# Nanobody mutations at a predicted interface with a YlxR family protein

The target was a YlxR family protein from a Chloroflexota bacterium, possibly a single domain of it. The site comprised a helix bearing an exposed phenylalanine, a neighbouring pair of isoleucines and the loop following the helix.

Target sequence: MTSSHQRPKHIPTRMCISCRSTGAKRGLVRVVRTAEGRVAIDITGKRNGRGAYLCSNPSCWTTALERTSIQSALRLSTFTEEDRATLTSFARTLTLEQPMTSGDVSTRQHGG

Starting nanobody sequence: QVQLVESGGGLVQAGASLRLSCAASGSTFNDPFIAMGWYRQAPGKQRELVAAINPALDLTNYADSVKGRFTISRDRAKNMVYLQMNSLKPEDTAVYYCNFRKVSGNTVDASWGQGTQVTVSS

Here is the predicted structure of the unmutated complex.
């Protein structure tokens, strides 16, 4: 055989489509185009379909959803409002600054 | 209806460690639209985020004041979230609250634990 020592073949670098971070410090989230042409969060990273990666920074999700980055990366013919809402809902799990609580604020009363 | 039970608080000296636990019943950690975390509130201060996790994907976030000292983690099989607090300082003294959120569109269903006191003496 020709070579007994060969470096690994090209290994694609996973990169956030918004900020180009590789996620070495933090994991990247894979979004996938399903066989039905829908968009889903790929929890395992192993779902069949064309994928794209976003880091856990909420601003990267805002940017991707405001631009055509997701549509382009997944080669979507249609990016439905339902799928956009799904990704928006996911991105909100990454922002825990102020959870909405109805208990204390809804019972606040003067003189009461 | 998700119920949260915290444990692990106590009185320790500065530099010590504590591990807080939060048992979440009535939910699973396979849903990517769930977030959990720890908030704390010291007397006279507003409740503030300490650490957060999306347990389905193990994505974590930390307040700057605790980065490098605190670690949030989860056990998916036991529906537990943990906060390992190392190198504790007196300014970490607070009631620590476990929080659960389910996000659906613009709606956030949130649950809070009763809180567990952490006191760090100098």

All structures and binding outcomes came from computation, and none was checked by experiment. Residues were numbered sequentially along each chain, without an antibody numbering scheme.

Initially, binder P32 and L57 lay on the hydrophobic patch formed by target I41, I43 and F90. Binder F33, A35, N54, V103 and G105 met the helix between target T86 and T93, while binder Y39, L49 and R101 contacted the following loop. Each mutant was made from, and compared with, the template: the best design at that point, beginning with the starting nanobody.

## CDR1 and CDR2 at the hydrophobic patch

The CDR1 mutant P32S/A35G was predicted to bind much worse, and no reliable pose emerged. In the template, P32 rested on target I41, I43 and F90, and A35 on target T93. Both mutations removed nonpolar surface and added backbone freedom, so poorer packing and a looser loop were plausible causes.

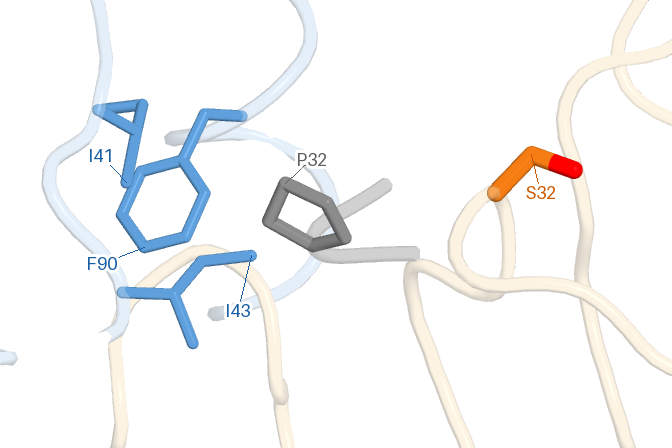
P32S, overlaid on the template pose beside target I41, I43 and F90, with the old side chain gray, the new one orange and target residues blue. Throughout, dashed lines are the polar contacts of just the one model drawn; the text goes by what most predictions agree on, which may be fewer bonds.

L57I/G105T/N106R was expected to be a much weaker binder. I57 kept leucine's contacts with target I43 and F90 and added V29, but the pose moved. G105 had formed backbone hydrogen bonds to target S89 and R92; T105 kept only the bond to S89 and lay against target A85. R106 found no stable partner, and its charge may have been unwelcome near target R92.

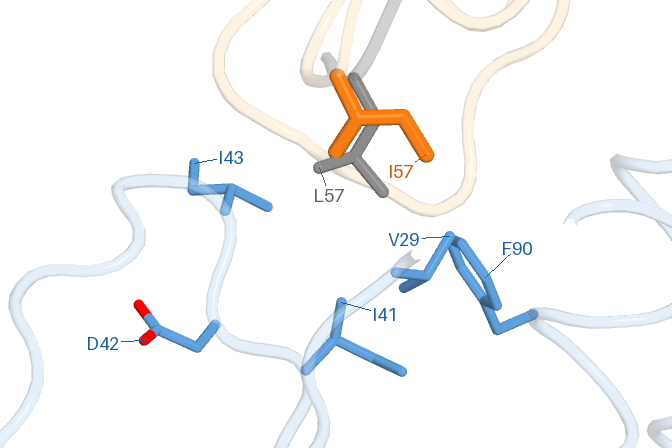
L57I with target V29, I41, D42, I43 and F90.

Predicted affinity was far lower for N30D/L57F/V103A. Position 30 still only grazed target I43, while F57 spread onto target V29, I41 and D42 in an altered pose. A103 kept target S89 but lost valine's contacts with R92 and T93. Gains elsewhere, including a hydrogen bond from binder N106 to target R92, apparently did not compensate.

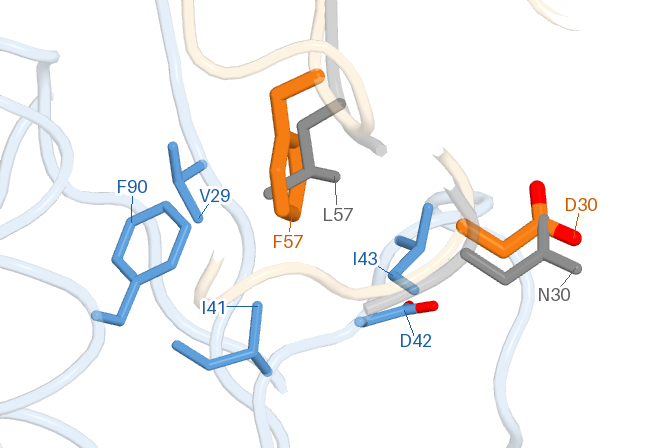
L57F and N30D with target V29, I41, D42, I43 and F90.

## The helix and the following loop

A56S/R101G was predicted to be strongly deleterious. Binder position 56 remained marginal to target I43. Binder R101 had lain against target P99, whereas glycine made no lasting contact, and the nanobody shifted. Losing the long side chain may have removed a brace against the target loop or made CDR3 too flexible.

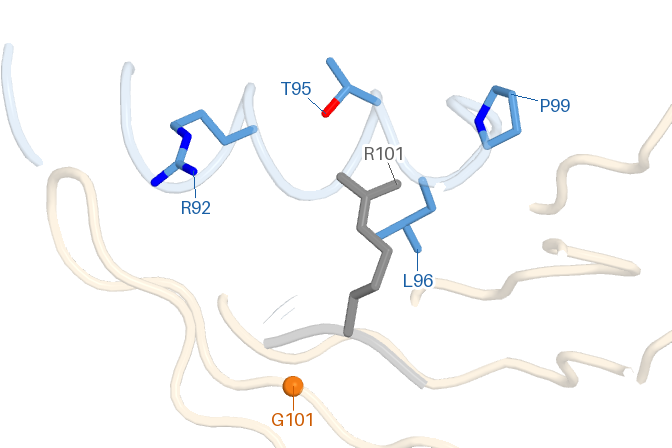
R101G with target R92, T95, L96 and P99.

The mutant A35P/G105N was predicted to bind far worse and could not be placed with confidence. Both original residues had met the helix, A35 at target T93 and G105 through its backbone at target S89 and R92. Proline removes a backbone hydrogen-bond donor and asparagine adds bulk, so either might have disturbed this close approach.

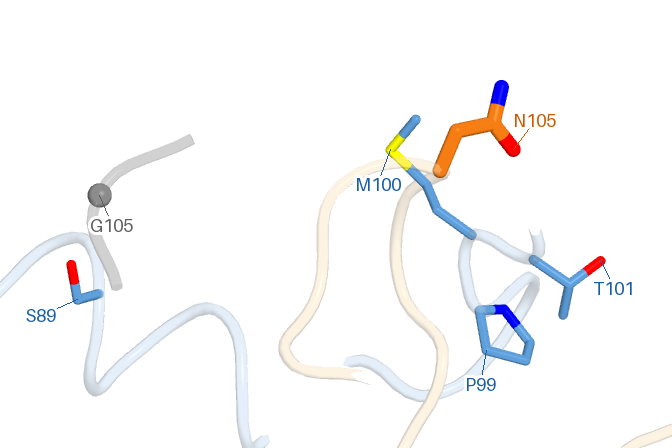
G105N, overlaid on the template pose, with target S89, P99, M100 and T101.

For F33N/N54F/L59Y, predicted affinity fell steeply and the binding mode was unresolved. The mutations removed the ring that covered target T86, S89 and F90, eliminated the side chain that hydrogen-bonded to target T93, and enlarged the residue beside target S56. A polar group on a hydrophobic surface and a ring at a hydrogen-bonding position both seemed poor matches, though their effects could not be separated.

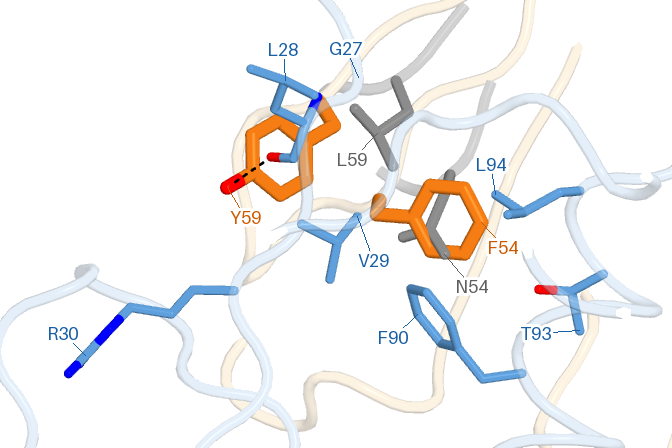
L59Y and N54F with target G27, L28, V29, R30, F90, T93 and L94.

## CDR2 and its neighbouring loops

I34S/L57Q was expected to be a far weaker binder, with no dependable pose. I34 had only brushed target T93 and may have mattered more to the nanobody's own packing. Glutamine at 57 would have brought an amide to target I43 and F90, whose side chains offer it no hydrogen-bond partner.

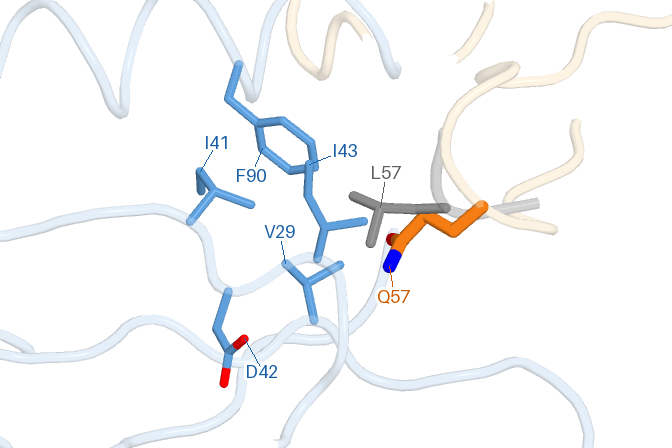
L57Q, overlaid on the template pose, with target V29, I41, D42, I43 and F90.

The pair N54S/L57I was also predicted to be strongly deleterious. The shorter S54 lost the hydrogen bond to target T93 and only skimmed T93 and L94. I57 again contacted target V29, I43 and F90, and binder L59 reached target G27. The missing bond was a plausible cause, but isoleucine's different branching could also have contributed.

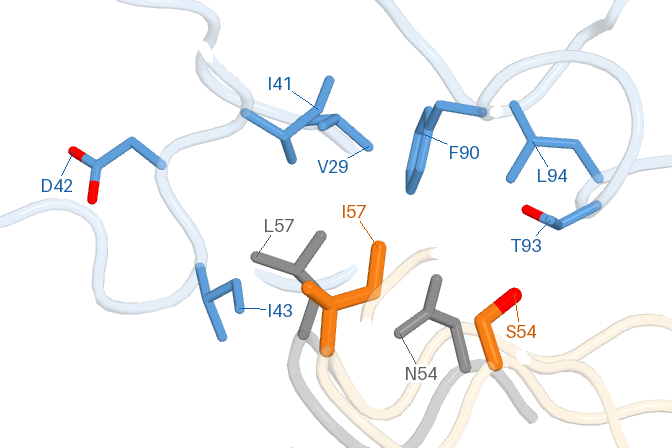
L57I and N54S with target V29, I41, D42, I43, F90, T93 and L94.

L57F/V103A, this time without N30D, was predicted to bind much worse. F57 added target I41 to leucine's contacts, while A103 retained target S89 and R92 but lost T93. N30D was therefore not needed for a large predicted loss. Either the ring fitted the patch poorly or alanine left the helix insufficiently covered, or both.

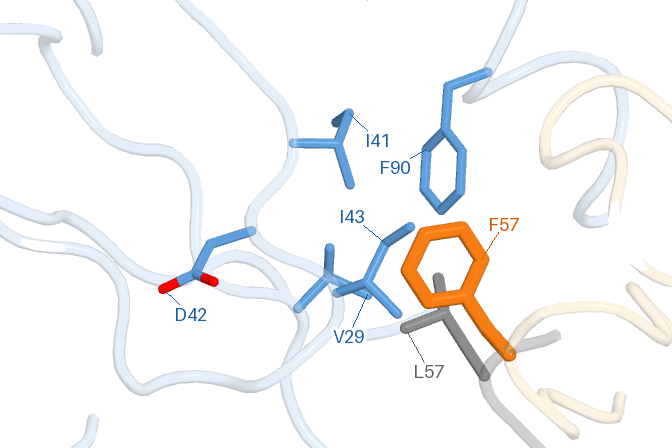
L57F with target V29, I41, D42, I43 and F90.

Predicted affinity was much lower for P32R/A56E/T60S, which gave no trustworthy pose. P32 had sat on the hydrophobic patch and A56 at its edge by target I43, while T60 had no regular target contact. Bringing long, charged side chains to this nonpolar surface probably carried a cost in both space and desolvation.

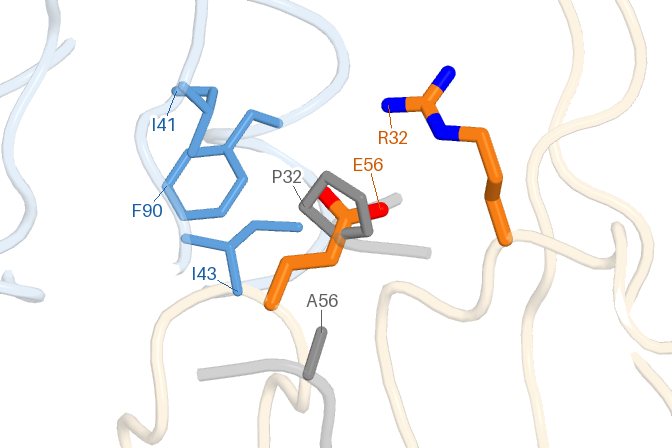
P32R and A56E, overlaid on the template pose, with target I41, I43 and F90.

N54V/N106E was expected to be a much weaker binder, and its placement was uncertain. Valine's side chain could not reproduce the hydrogen bond from N54 to target T93. Glutamate might in principle have paired with target R92, which N106 had lightly touched, but there was no reliable structure to support this.

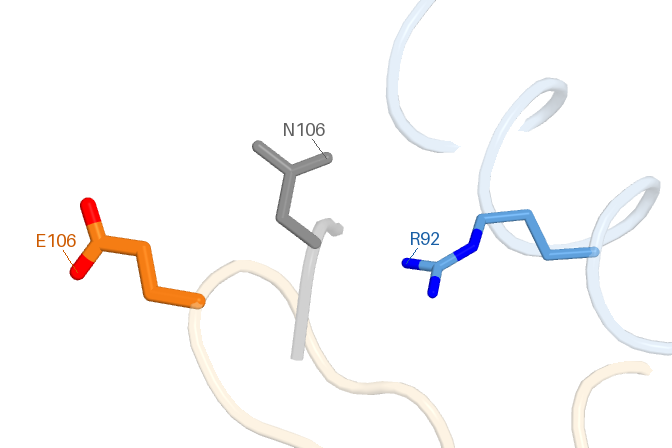
N106E, overlaid on the template pose, beside target R92.

## CDR3 and the helix face

P32F/V103D/G105E was predicted to be highly deleterious and yielded no well-defined complex. A bulky ring replaced the compact proline on the hydrophobic patch, and acids replaced the residues meeting target S89, R92 and T93. Despite arginine's positive charge, this surface may have depended more on nonpolar packing and backbone hydrogen bonds than on charge pairing.

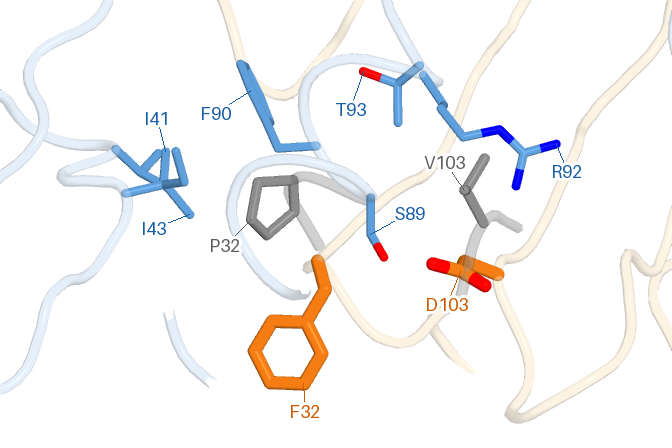
P32F and V103D, overlaid on the template pose, with target I41, I43, S89, F90, R92 and T93.

N99G/N106S was predicted to bind better and became the template. Binder position 99 had no persistent target contact before or after, and S106, like asparagine, only grazed target R92. New contacts appeared in CDR2, where L59 packed against target L94 and N61 hydrogen-bonded to its backbone. The effect may have been indirect, but similar contacts had appeared in N30D/L57F/V103A, so they did not by themselves explain the gain.

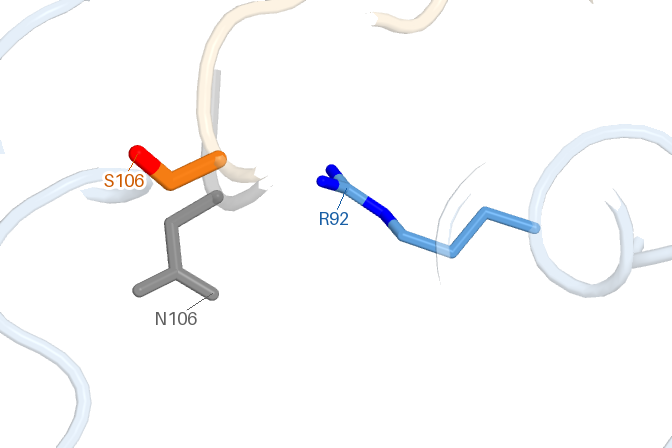
N106S beside target R92.

Against this new template, L59N/R101M/V103F had far lower predicted affinity. Binder L59 had contacted target G27, S56 and L94; asparagine hydrogen-bonded to S56 and kept L94 but lost G27. M101 stayed on target P99 but could not make arginine's hydrogen bonds to the backbone of target R92 and T95. F103 contacted the same helix residues as valine, which pointed tentatively to the other mutations.

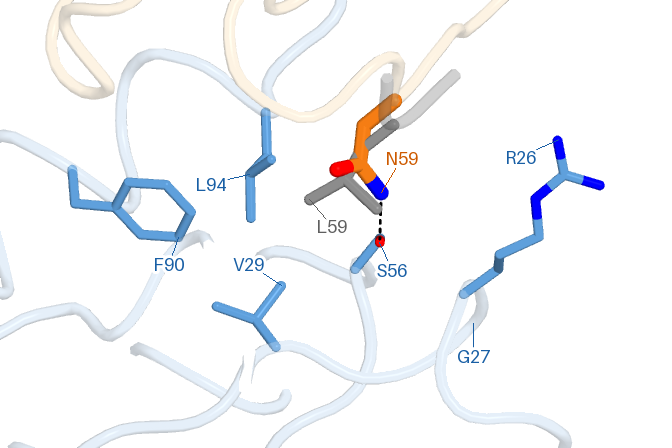
L59N with target R26, G27, V29, S56, F90 and L94.

A52S/V103F/A110S was expected to be a stronger binder and was carried forward as the template. F103 again lay on target S89, R92 and T93, perhaps covering them more fully than valine. S52 lightly touched target T93, T95 and L96, and S110 gave up alanine's contact with target P99. Binder L49 gained a backbone hydrogen bond to target Q98, and N54 packed against target T93.

Binder R101 lost its hydrogen bonds and its contact with target P99, so these were evidently dispensable in this setting. The result also suggested that phenylalanine at 103 was not the main liability in the preceding mutant, although no single mutation could be credited with the gain.

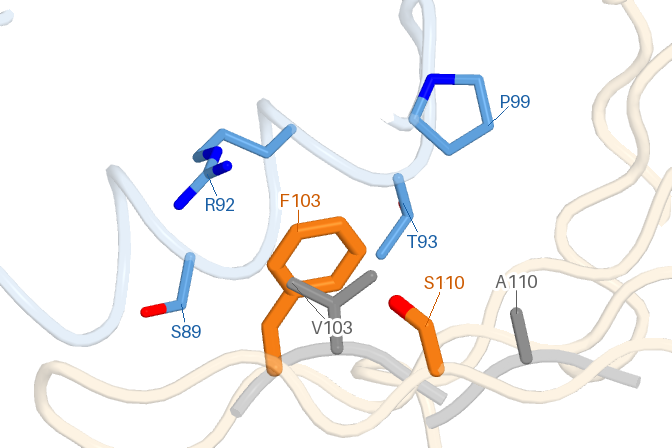
V103F and A110S with target S89, R92, T93 and P99.

F103A/V108I/S110A was predicted to bind much worse than that template. A103 retained only target S89, I108 settled against target R92, and restoring A110 did not restore its contact with target P99. The pose changed, and binder L49 and N54 lost their hydrogen bonds to target Q98 and T93. Every mutant with alanine at 103 lost contact with T93 there, suggesting a need for bulk, though this change was never tested alone.

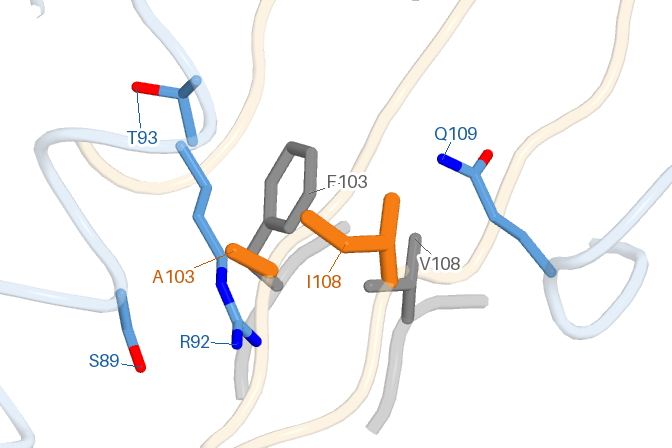
F103A and V108I with target S89, R92, T93 and Q109.

## The interface as a whole

The best design carried A52S, N99G, V103F, N106S and A110S. It was predicted to bind better than the starting nanobody, and its interface was modelled with confidence.

Final nanobody sequence: QVQLVESGGGLVQAGASLRLSCAASGSTFNDPFIAMGWYRQAPGKQRELVASINPALDLTNYADSVKGRFTISRDRAKNMVYLQMNSLKPEDTAVYYCGFRKFSGSTVDSSWGQGTQVTVSS

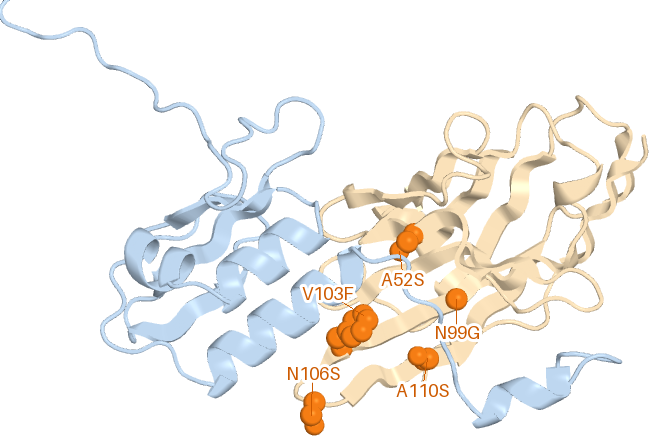
The final complex, with the target pale blue, the binder pale orange and side chains that differ from the start shown as orange spheres.

Because mutations were always combined, preferences at individual positions remained inferences. The predictions favored compact nonpolar residues, binder P32 and L57, on the patch around target V29, I41, I43 and F90. Along the helix they favored aromatic F33 over target T86, S89 and F90, small A35 and hydrogen-bonding N54 at target T93, and a substantial hydrophobic residue at 103. Glycine at 105 allowed a backbone hydrogen bond to target S89.

Beyond the helix, the favored design placed binder L59 on target S56 and L94, with N61 bonded to the L94 backbone. The framework held the target loop through L49 at target L96 and Q98, Y39 and W112 at target P99, and a salt bridge from R47 to target D104, although these framework positions were never varied.

The predictions disfavored combinations that brought polar or charged groups onto the hydrophobic patch, reshaped L57, replaced N54 or R101, shrank position 103 to alanine, or added a side chain at 105. They favored keeping the central contacts and the nonpolar cover of the helix, with small residues at the edges of the interface.